# Designing a minibinder against a Pseudomonas CBM11 domain-containing protein

The target, a CBM11 domain-containing protein from Pseudomonas, possibly one domain of it: MTNSKAVHDFTDFSNGNANGWRDTNGGGTIESPHYTAVFTTAGFPGGITALATIDKRFPVAFKQTKMHVKFRIRFPLGFKLETLRLYAAPSGGMVFDHPPIDNNWHVVQGEWTPTRDDVTGLTFFVEGPEQGVGQRVGFDDIEIVQD

The starting design, a 64-residue minibinder: MSKLNLSKKKMIDVWINVHFYVDDGLSLDEIVKILKKDFNISDESLKDFREFVKELFDSIKPRR

Backbone model:
Amino acid sequence: MTNSKAVHDFTDFSNGNANGWRDTNGGGTIESPHYTAVFTTAGFPGGITALATIDKRFPVAFKQTKMHVKFRIRFPLGFKLETLRLYAAPSGGMVFDHPPIDNNWHVVQGEWTPTRDDVTGLTFFVEGPEQGVGQRVGFDDIEIVQD
Amino acid sequence: MSKLNLSKKKMIDVWINVHFYVDDGLSLDEIVKILKKDFNISDESLKDFREFVKELFDSIKPRR
Repeated sequence: MTNSKAVHDFTDFSNGNANGWRDTNGGGTIESPHYTAVFTTAGFPGGITALATIDKRFPVAFKQTKMHVKFRIRFPLGFKLETLRLYAAPSGGMVFDHPPIDNNWHVVQGEWTPTRDDVTGLTFFVEGPEQGVGQRVGFDDIEIVQD
Repeated sequence: MSKLNLSKKKMIDVWINVHFYVDDGLSLDEIVKILKKDFNISDESLKDFREFVKELFDSIKPRR
């Protein structure tokens, strides 16, 4: 069955429900009412450092109409954020403006339009220097809405 | 020797895709074939690219 319905997906991590979001490297946990992501290794082949990565696979591909993302994120004091972005596998996504790094929750949002008809995976990607490995990054109230 | 000429950002994108394809149960060869096309990997770079993808593939634990 071809899905023509625009996506509307919301995750508040209530009742231990991650709604399919998980730490890509397996270090994350639900600390109700939010998700805490932690990157347990410094980088991977090629010397790339990722500090927190969470992903979700959707059951059907997104329509090729504008996607809106809105989420809350919290970085601990002293966290050195190099890049905060969303990757839409196998192609697409966006880079977000950096929120304050003050151990408080902040809303971040953005938009992009898929250019392929086979996009089913979303990954939030947090980059920083390797001394940030083990720091805990909070995610909450993740909203994915398509026009 | 490694002659991989992908940018850091694209190497991360490859890594993310390998995670999803491993979850789908694809073989290393199937994954390399898809990624060669999607990332416009030249035939000259394919050997080095396959080695890179193999390292990623071997390091990933299936998630479900």

The site is a face of the target's strands and the loops around it. It combines aromatic residues (Phe44, Tyr87, Phe125) with charged ones (Arg22, Asp55, Arg57, Arg85). The binder lays its first helix across this face, with further contacts from its second helix and C-terminal tail.

All structures and binding effects here come from computation, not experiment. Each round applies substitutions to the working design, the best so far, and is compared with it.

## Round 1

What does Phe20Trp + Glu55Tyr + Leu56Phe do to the starting design?

Result: The variant is inferior by the score and is dropped. Binder Phe20 packs against target Asp55, Arg57, Ala89 and Gly121, with a backbone hydrogen bond to Arg57. Tryptophan reaches target Lys56 but loses Ala89 and that bond, suggesting a poorer fit. In the third helix, the new Tyr55 engages the target's Gly43–Pro45 loop and Phe56 meets target Phe44, yet these additions bring no net gain.

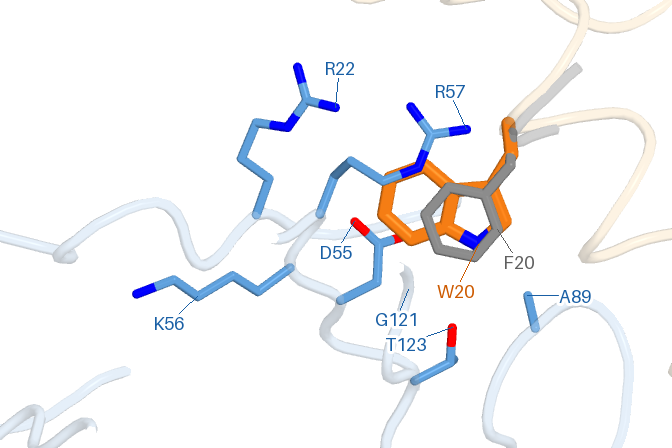
Phe20Trp near target Asp55, Arg57 and Ala89, with the old side chain gray, the new one orange and target residues blue. Here and below, any dashes link polar atoms that lie close in one sampled model; a bond that most other predictions lack is treated as absent in the text.

## Round 2

How does Ile16Tyr + Asp23Trp fare?

Result: The modelled interface deteriorates sharply, so neither is kept. Binder Ile16 lies on target Tyr87, Thr123 and Phe125, whereas tyrosine reaches out to hydrogen-bond with Arg85 and Glu127. Trp23 abandons the salt bridge to target Arg22 and packs on Thr24, Thr53, Thr123 and Phe125. The binder shifts, perhaps to accommodate the larger rings, and its Ile12 loses target Phe125.

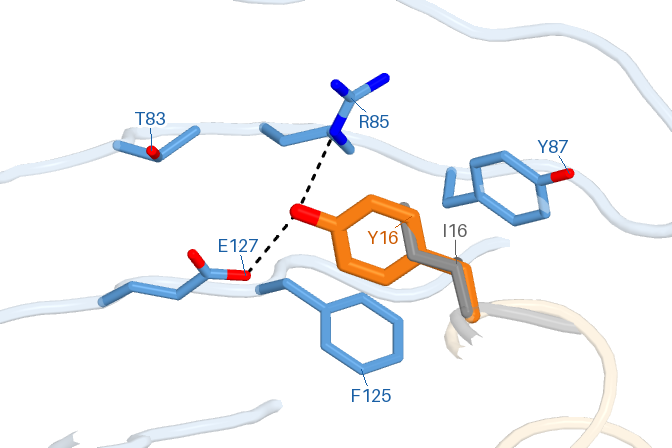
Ile16Tyr near target Arg85, Tyr87 and Glu127, with the old binder laid onto the new pose.

## Round 3

What follows from Glu55Leu + Arg63Tyr?

Result: The pair is predicted to destabilize the complex and is discarded. Binder position 55, previously without a lasting contact, now meets target Pro45. In the tail, Arg63 lies against the like-charged target Arg22 but also forms a salt bridge with target Asp55; tyrosine keeps neither interaction. Binder Trp15 also trades target Phe125 for Leu51. The cost cannot be assigned to either substitution alone.

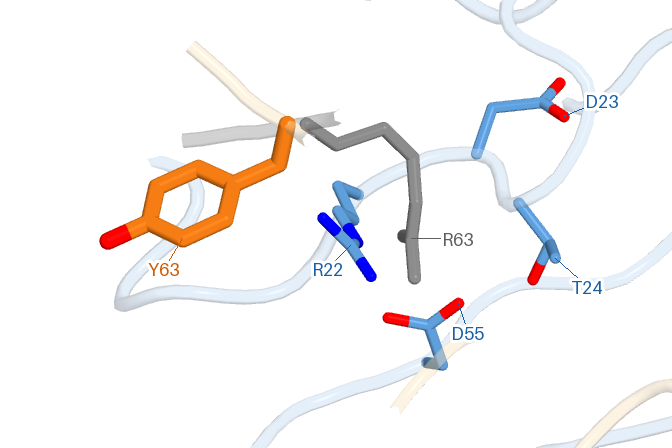
Arg63Tyr near target Arg22, Thr24 and Asp55.

## Round 4

What is the effect of Lys8Tyr + Asn17Trp?

Result: This variant is far inferior by the score and is not retained. Binder position 8 moves from target Ile48 to Phe44 and Gly47, adding a hydrogen bond to Thr49. Trp17 covers target Ala89 and Pro90 and bonds to the Pro90 backbone, but loses asparagine's bond to Tyr87. Binder Asp13 and Ile16 also lose contacts, so the added bulk may disturb how the helix sits.

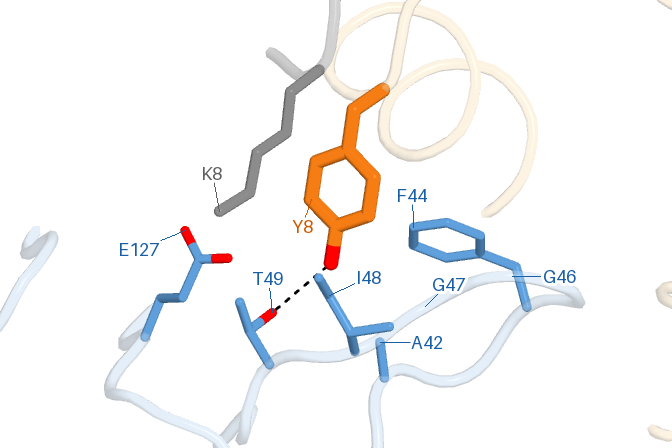
Lys8Tyr near target Phe44, Gly47, Ile48 and Thr49.

## Round 5

How does the complex respond to Lys8Arg + Ser59Ala?

Result: The modelled interface improves, and this becomes the working design. Where binder Lys8 rests on target Ile48, arginine forms a salt bridge with Glu127, plausibly helped by its long reach and broad charged tip. Position 59 has no lasting target contact either way, though an indirect effect remains possible. Binder Met11, Ile12 and Trp15 gain packing on target Pro45, Tyr87 and Leu51, respectively, while binder Asp13 loses its salt bridge to target Arg85.

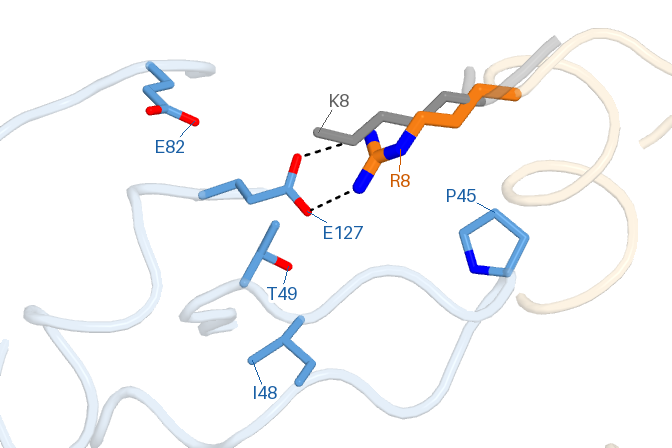
Lys8Arg near target Ile48 and Glu127.

## Round 6

What happens with Phe20Thr + Asp23Glu?

Result: A large destabilization is predicted, and both are rejected. The binder can no longer be placed reliably, so its new contacts are unknown. Threonine is much too small to replace the ring spanning target Asp55–Arg57, Ala89 and Gly121, making it the likelier cause. Glutamate keeps the charge that pairs with target Arg22, although its extra length could also matter.

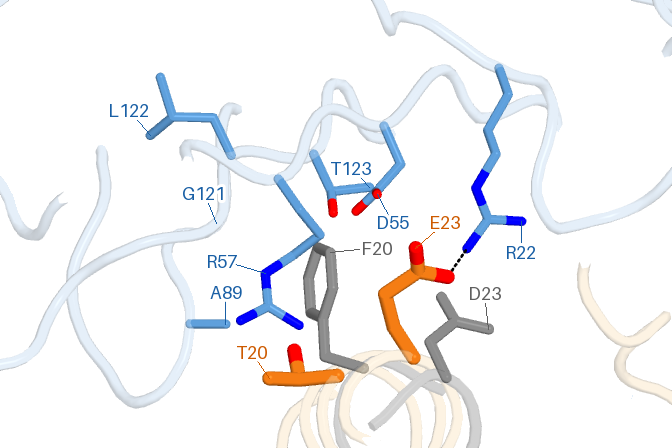
Phe20Thr + Asp23Glu near target Arg22, Asp55, Arg57 and Ala89.

## Round 7

Where does Asn17Phe + His19Asn + Asp38Asn leave the design?

Result: It is markedly inferior by the score, so the working design stands. Phe17 packs on target Ala89 and Pro90 but lacks the amide with which Asn17 now hydrogen-bonds to the Pro90 backbone. Neutralizing binder Asp38 removes its salt bridge to target Arg116. Position 19 stays on target Thr24, so the lost polar interactions are the more apparent explanation.

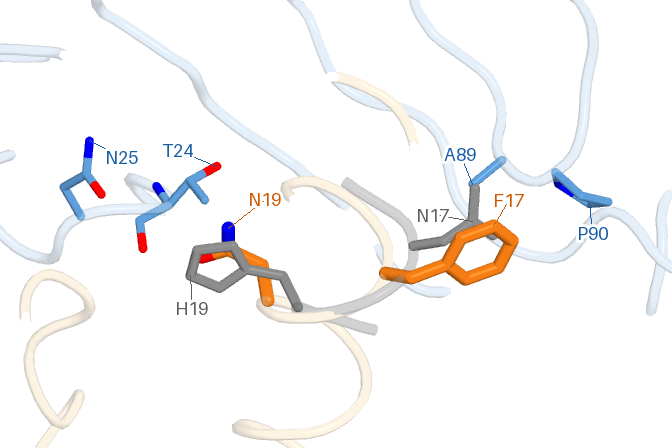
Asn17Phe + His19Asn near target Thr24, Ala89 and Pro90.

## Round 8

What does Arg8Gln + Phe20Gly do?

Result: The modelled interface deteriorates severely, and the pair is dropped. No dependable binding arrangement emerges. Glutamine lacks the charge to pair with target Glu127, while glycine removes the entire ring beside target Arg57 and tends to loosen helices. Either could contribute, though the resemblance to round 6 points toward position 20.

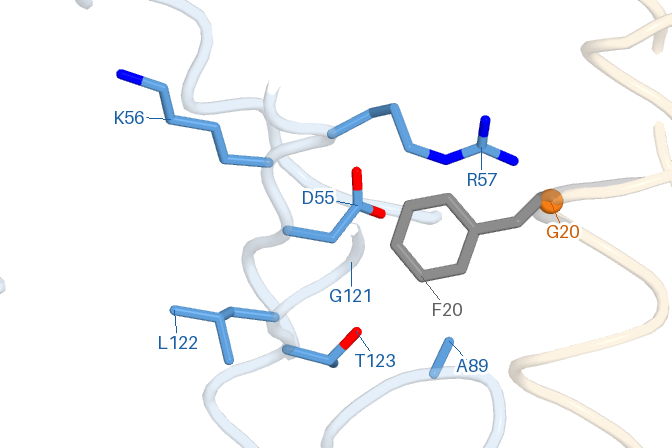
Phe20Gly near target Asp55, Arg57 and Ala89, with the variant laid onto the earlier design's pose.

## Round 9

How does Asp24Arg + Arg63Gln compare?

Result: These substitutions are predicted to destabilize the complex and are set aside. Gln63 removes a positive charge near target Arg22, but reversing the charge at binder position 24 breaks the salt bridge to target Arg57. Neither new residue holds a contact. The binder shifts and its Phe20 loses target Asp55, suggesting that the bridge helps seat this end of the helix.

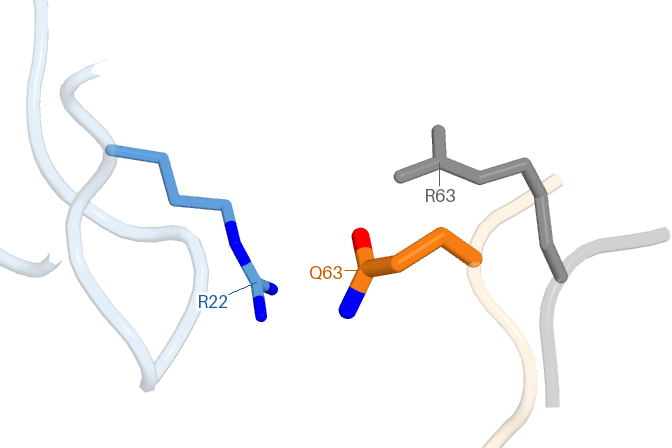
Arg63Gln near target Arg22.

## Round 10

What comes of Lys9Asp + Asp13Ser?

Result: The variant is superior by the score and becomes the working design. Binder Lys9 sits against target Arg85, positive beside positive. Aspartate turns that likely repulsion into a salt bridge and adds a hydrogen bond to target Tyr87. Ser13 packs on Tyr87 as Asp13 did, so position 9 offers the clearer explanation, although the two are not tested separately.

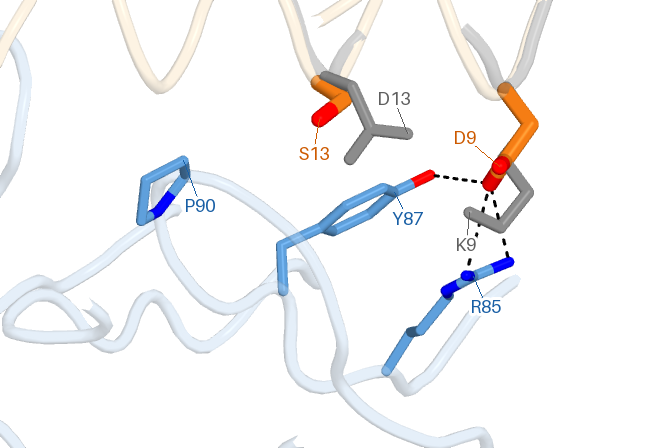
Lys9Asp + Asp13Ser near target Arg85 and Tyr87.

## Round 11

What is the outcome of Trp15Leu + Arg63His?

Result: The modelled interface deteriorates, so neither is carried forward. Binder Trp15 spreads across target Thr24, Phe44, Leu51 and Thr53, while leucine reaches only Phe44. This broad patch probably needs a broad side chain. His63 also gives up arginine's packing on target Arg22 and Thr24 and its hydrogen bond to the Thr24 backbone.

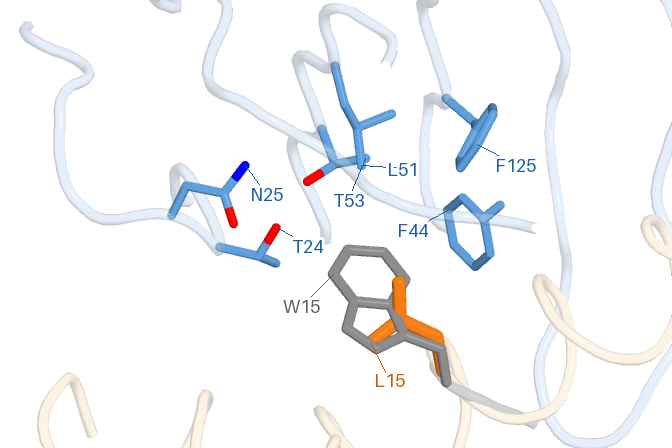
Trp15Leu near target Thr24, Phe44, Leu51 and Thr53.

## Round 12

How does Arg8Lys + Asn17Asp + His19Asn perform?

Result: It proves inferior by the score and is discarded. Lys8 preserves the salt bridge to target Glu127 but not arginine's hydrogen bond to the Pro45 backbone. Asp17 stays against target Pro90 but, lacking a donor group, loses the bond to its backbone. Asn19 drops histidine's bond to target Asn25. These conservative changes may be costly through their combined loss of hydrogen bonds.

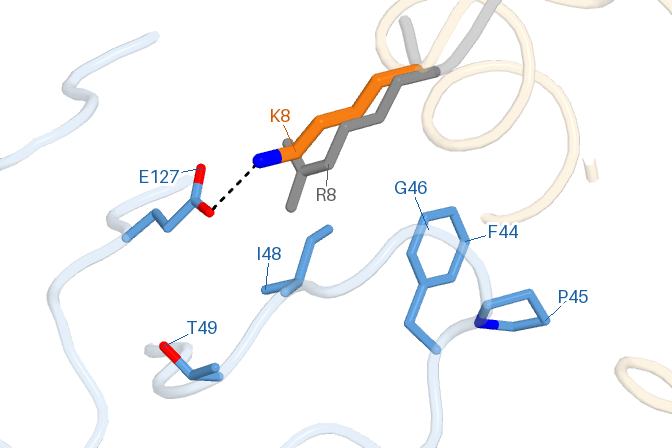
Arg8Lys near target Pro45 and Glu127.

## Round 13

What does Asp23Leu + Asp38Asn + Phe39Asp bring?

Result: Destabilization is predicted, and the working design is unchanged. Leu23 lies against target Arg22 without pairing with its charge. In the second helix, Asn38 only grazes target Pro90 and Arg116, and Asp39 loses phenylalanine's faint contact with Pro90. The missing salt bridges to Arg22 and Arg116 are a plausible cause.

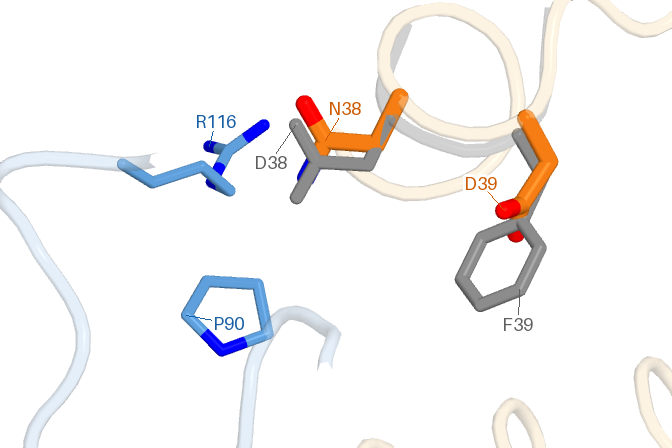
Asp38Asn + Phe39Asp near target Pro90 and Arg116.

## Round 14

What happens with Phe20Tyr + Phe39Ile?

Result: The modelled interface deteriorates greatly, and both are rejected. Tyr20 keeps most of phenylalanine's contacts, losing target Lys56 but adding hydrogen bonds to Thr123 and the Leu122 backbone. Ile39 gives up only a marginal contact with target Pro90. The contacts do not explain so large a drop; burying the hydroxyl may be costly, or Phe39 may support the binder's own fold.

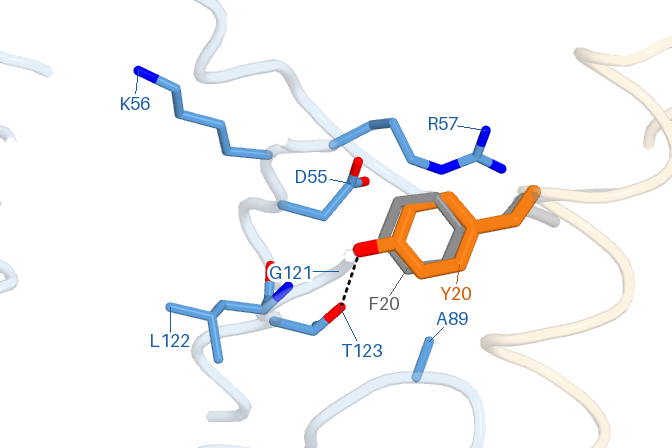
Phe20Tyr near target Arg57, Leu122 and Thr123.

## Round 15

How does Met11Phe + Asp23Thr fare?

Result: By the score this pair is inferior, and it is not kept. Phe11 rests on target Pro45 just as methionine does, gaining no new partner. Thr23 replaces the salt bridge to target Arg22 with a hydrogen bond, which probably suits the charged partner less well.

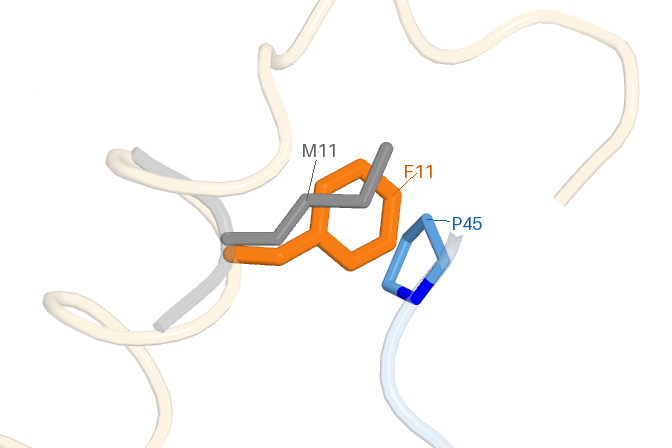
Met11Phe near target Pro45.

## Round 16

What is the effect of His19Asn + Phe57Tyr + Arg63Ile?

Result: The combination is predicted to stabilize the complex and becomes the working design. Asn19 stays on target Thr24 without the bond to Asn25, and binder position 57 remains without a lasting contact. Ile63 merely brushes target Asn25, while binder Arg64 takes over the hydrogen bond to the Thr24 backbone. That handover may help, but simple charge relief is doubtful: Arg64 itself lies near target Arg22, and the other variants replacing Arg63 are inferior. No single substitution can take the credit.

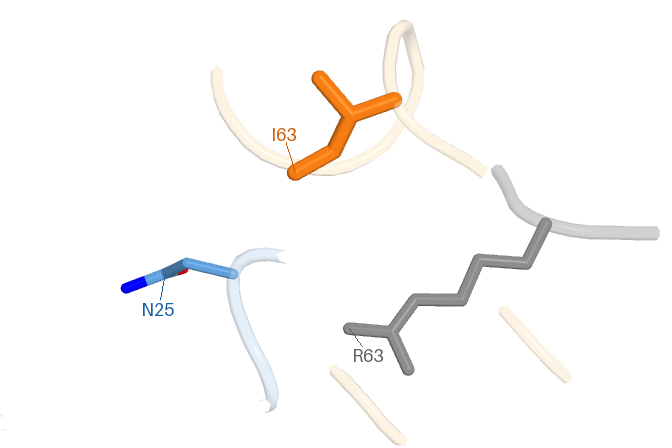
Arg63Ile near target Asn25, with the old binder laid onto the new pose.

## The best design

The best design combines Lys8Arg + Ser59Ala, Lys9Asp + Asp13Ser and His19Asn + Phe57Tyr + Arg63Ile. It is far superior to the start by the score, and its interface is modelled with confidence.

Its sequence: MSKLNLSRDKMISVWINVNFYVDDGLSLDEIVKILKKDFNISDESLKDFREFVKELYDAIKPIR

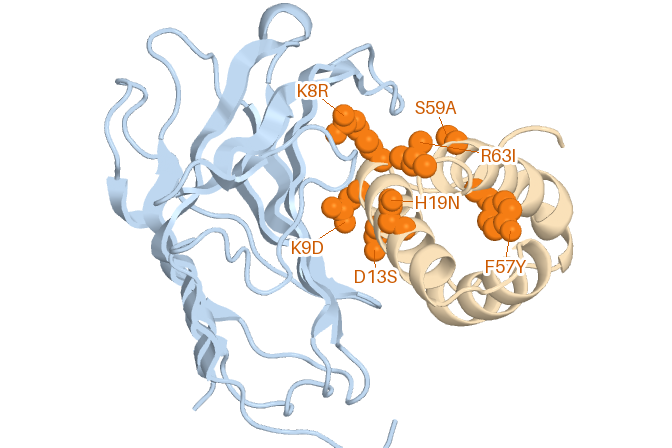
The whole final complex, with the target pale blue, the binder pale orange and side chains that differ from the start as orange spheres.

## What this target wants

The predictions favor a helix with a hydrophobic face. Binder Ile12 and Ile16 supply compact side chains against target Tyr87 and its neighbors, Met11 meets target Pro45, and Trp15 covers the patch from target Thr24 to Phe44. Position 20 appears to need phenylalanine: every variant with a smaller, larger or hydroxylated replacement fares worse, though each carries other substitutions too.

Around this face, the predictions favor complementary charges: binder Arg8 for target Glu127, and binder Asp9, Asp23, Asp24 and Asp38 for target Arg85, Arg22, Arg57 and Arg116, respectively. Binder Asn17 suits the target's Pro90 backbone, and the tail can offer a hydrogen bond to the Thr24 backbone.

The models argue against shrinking binder Trp15 or Phe20, placing aromatic rings at positions 8, 16 or 17, removing the paired charges, or facing target Arg85 with a positive residue. New contacts alone do not ensure stronger predicted binding, especially when they displace existing ones.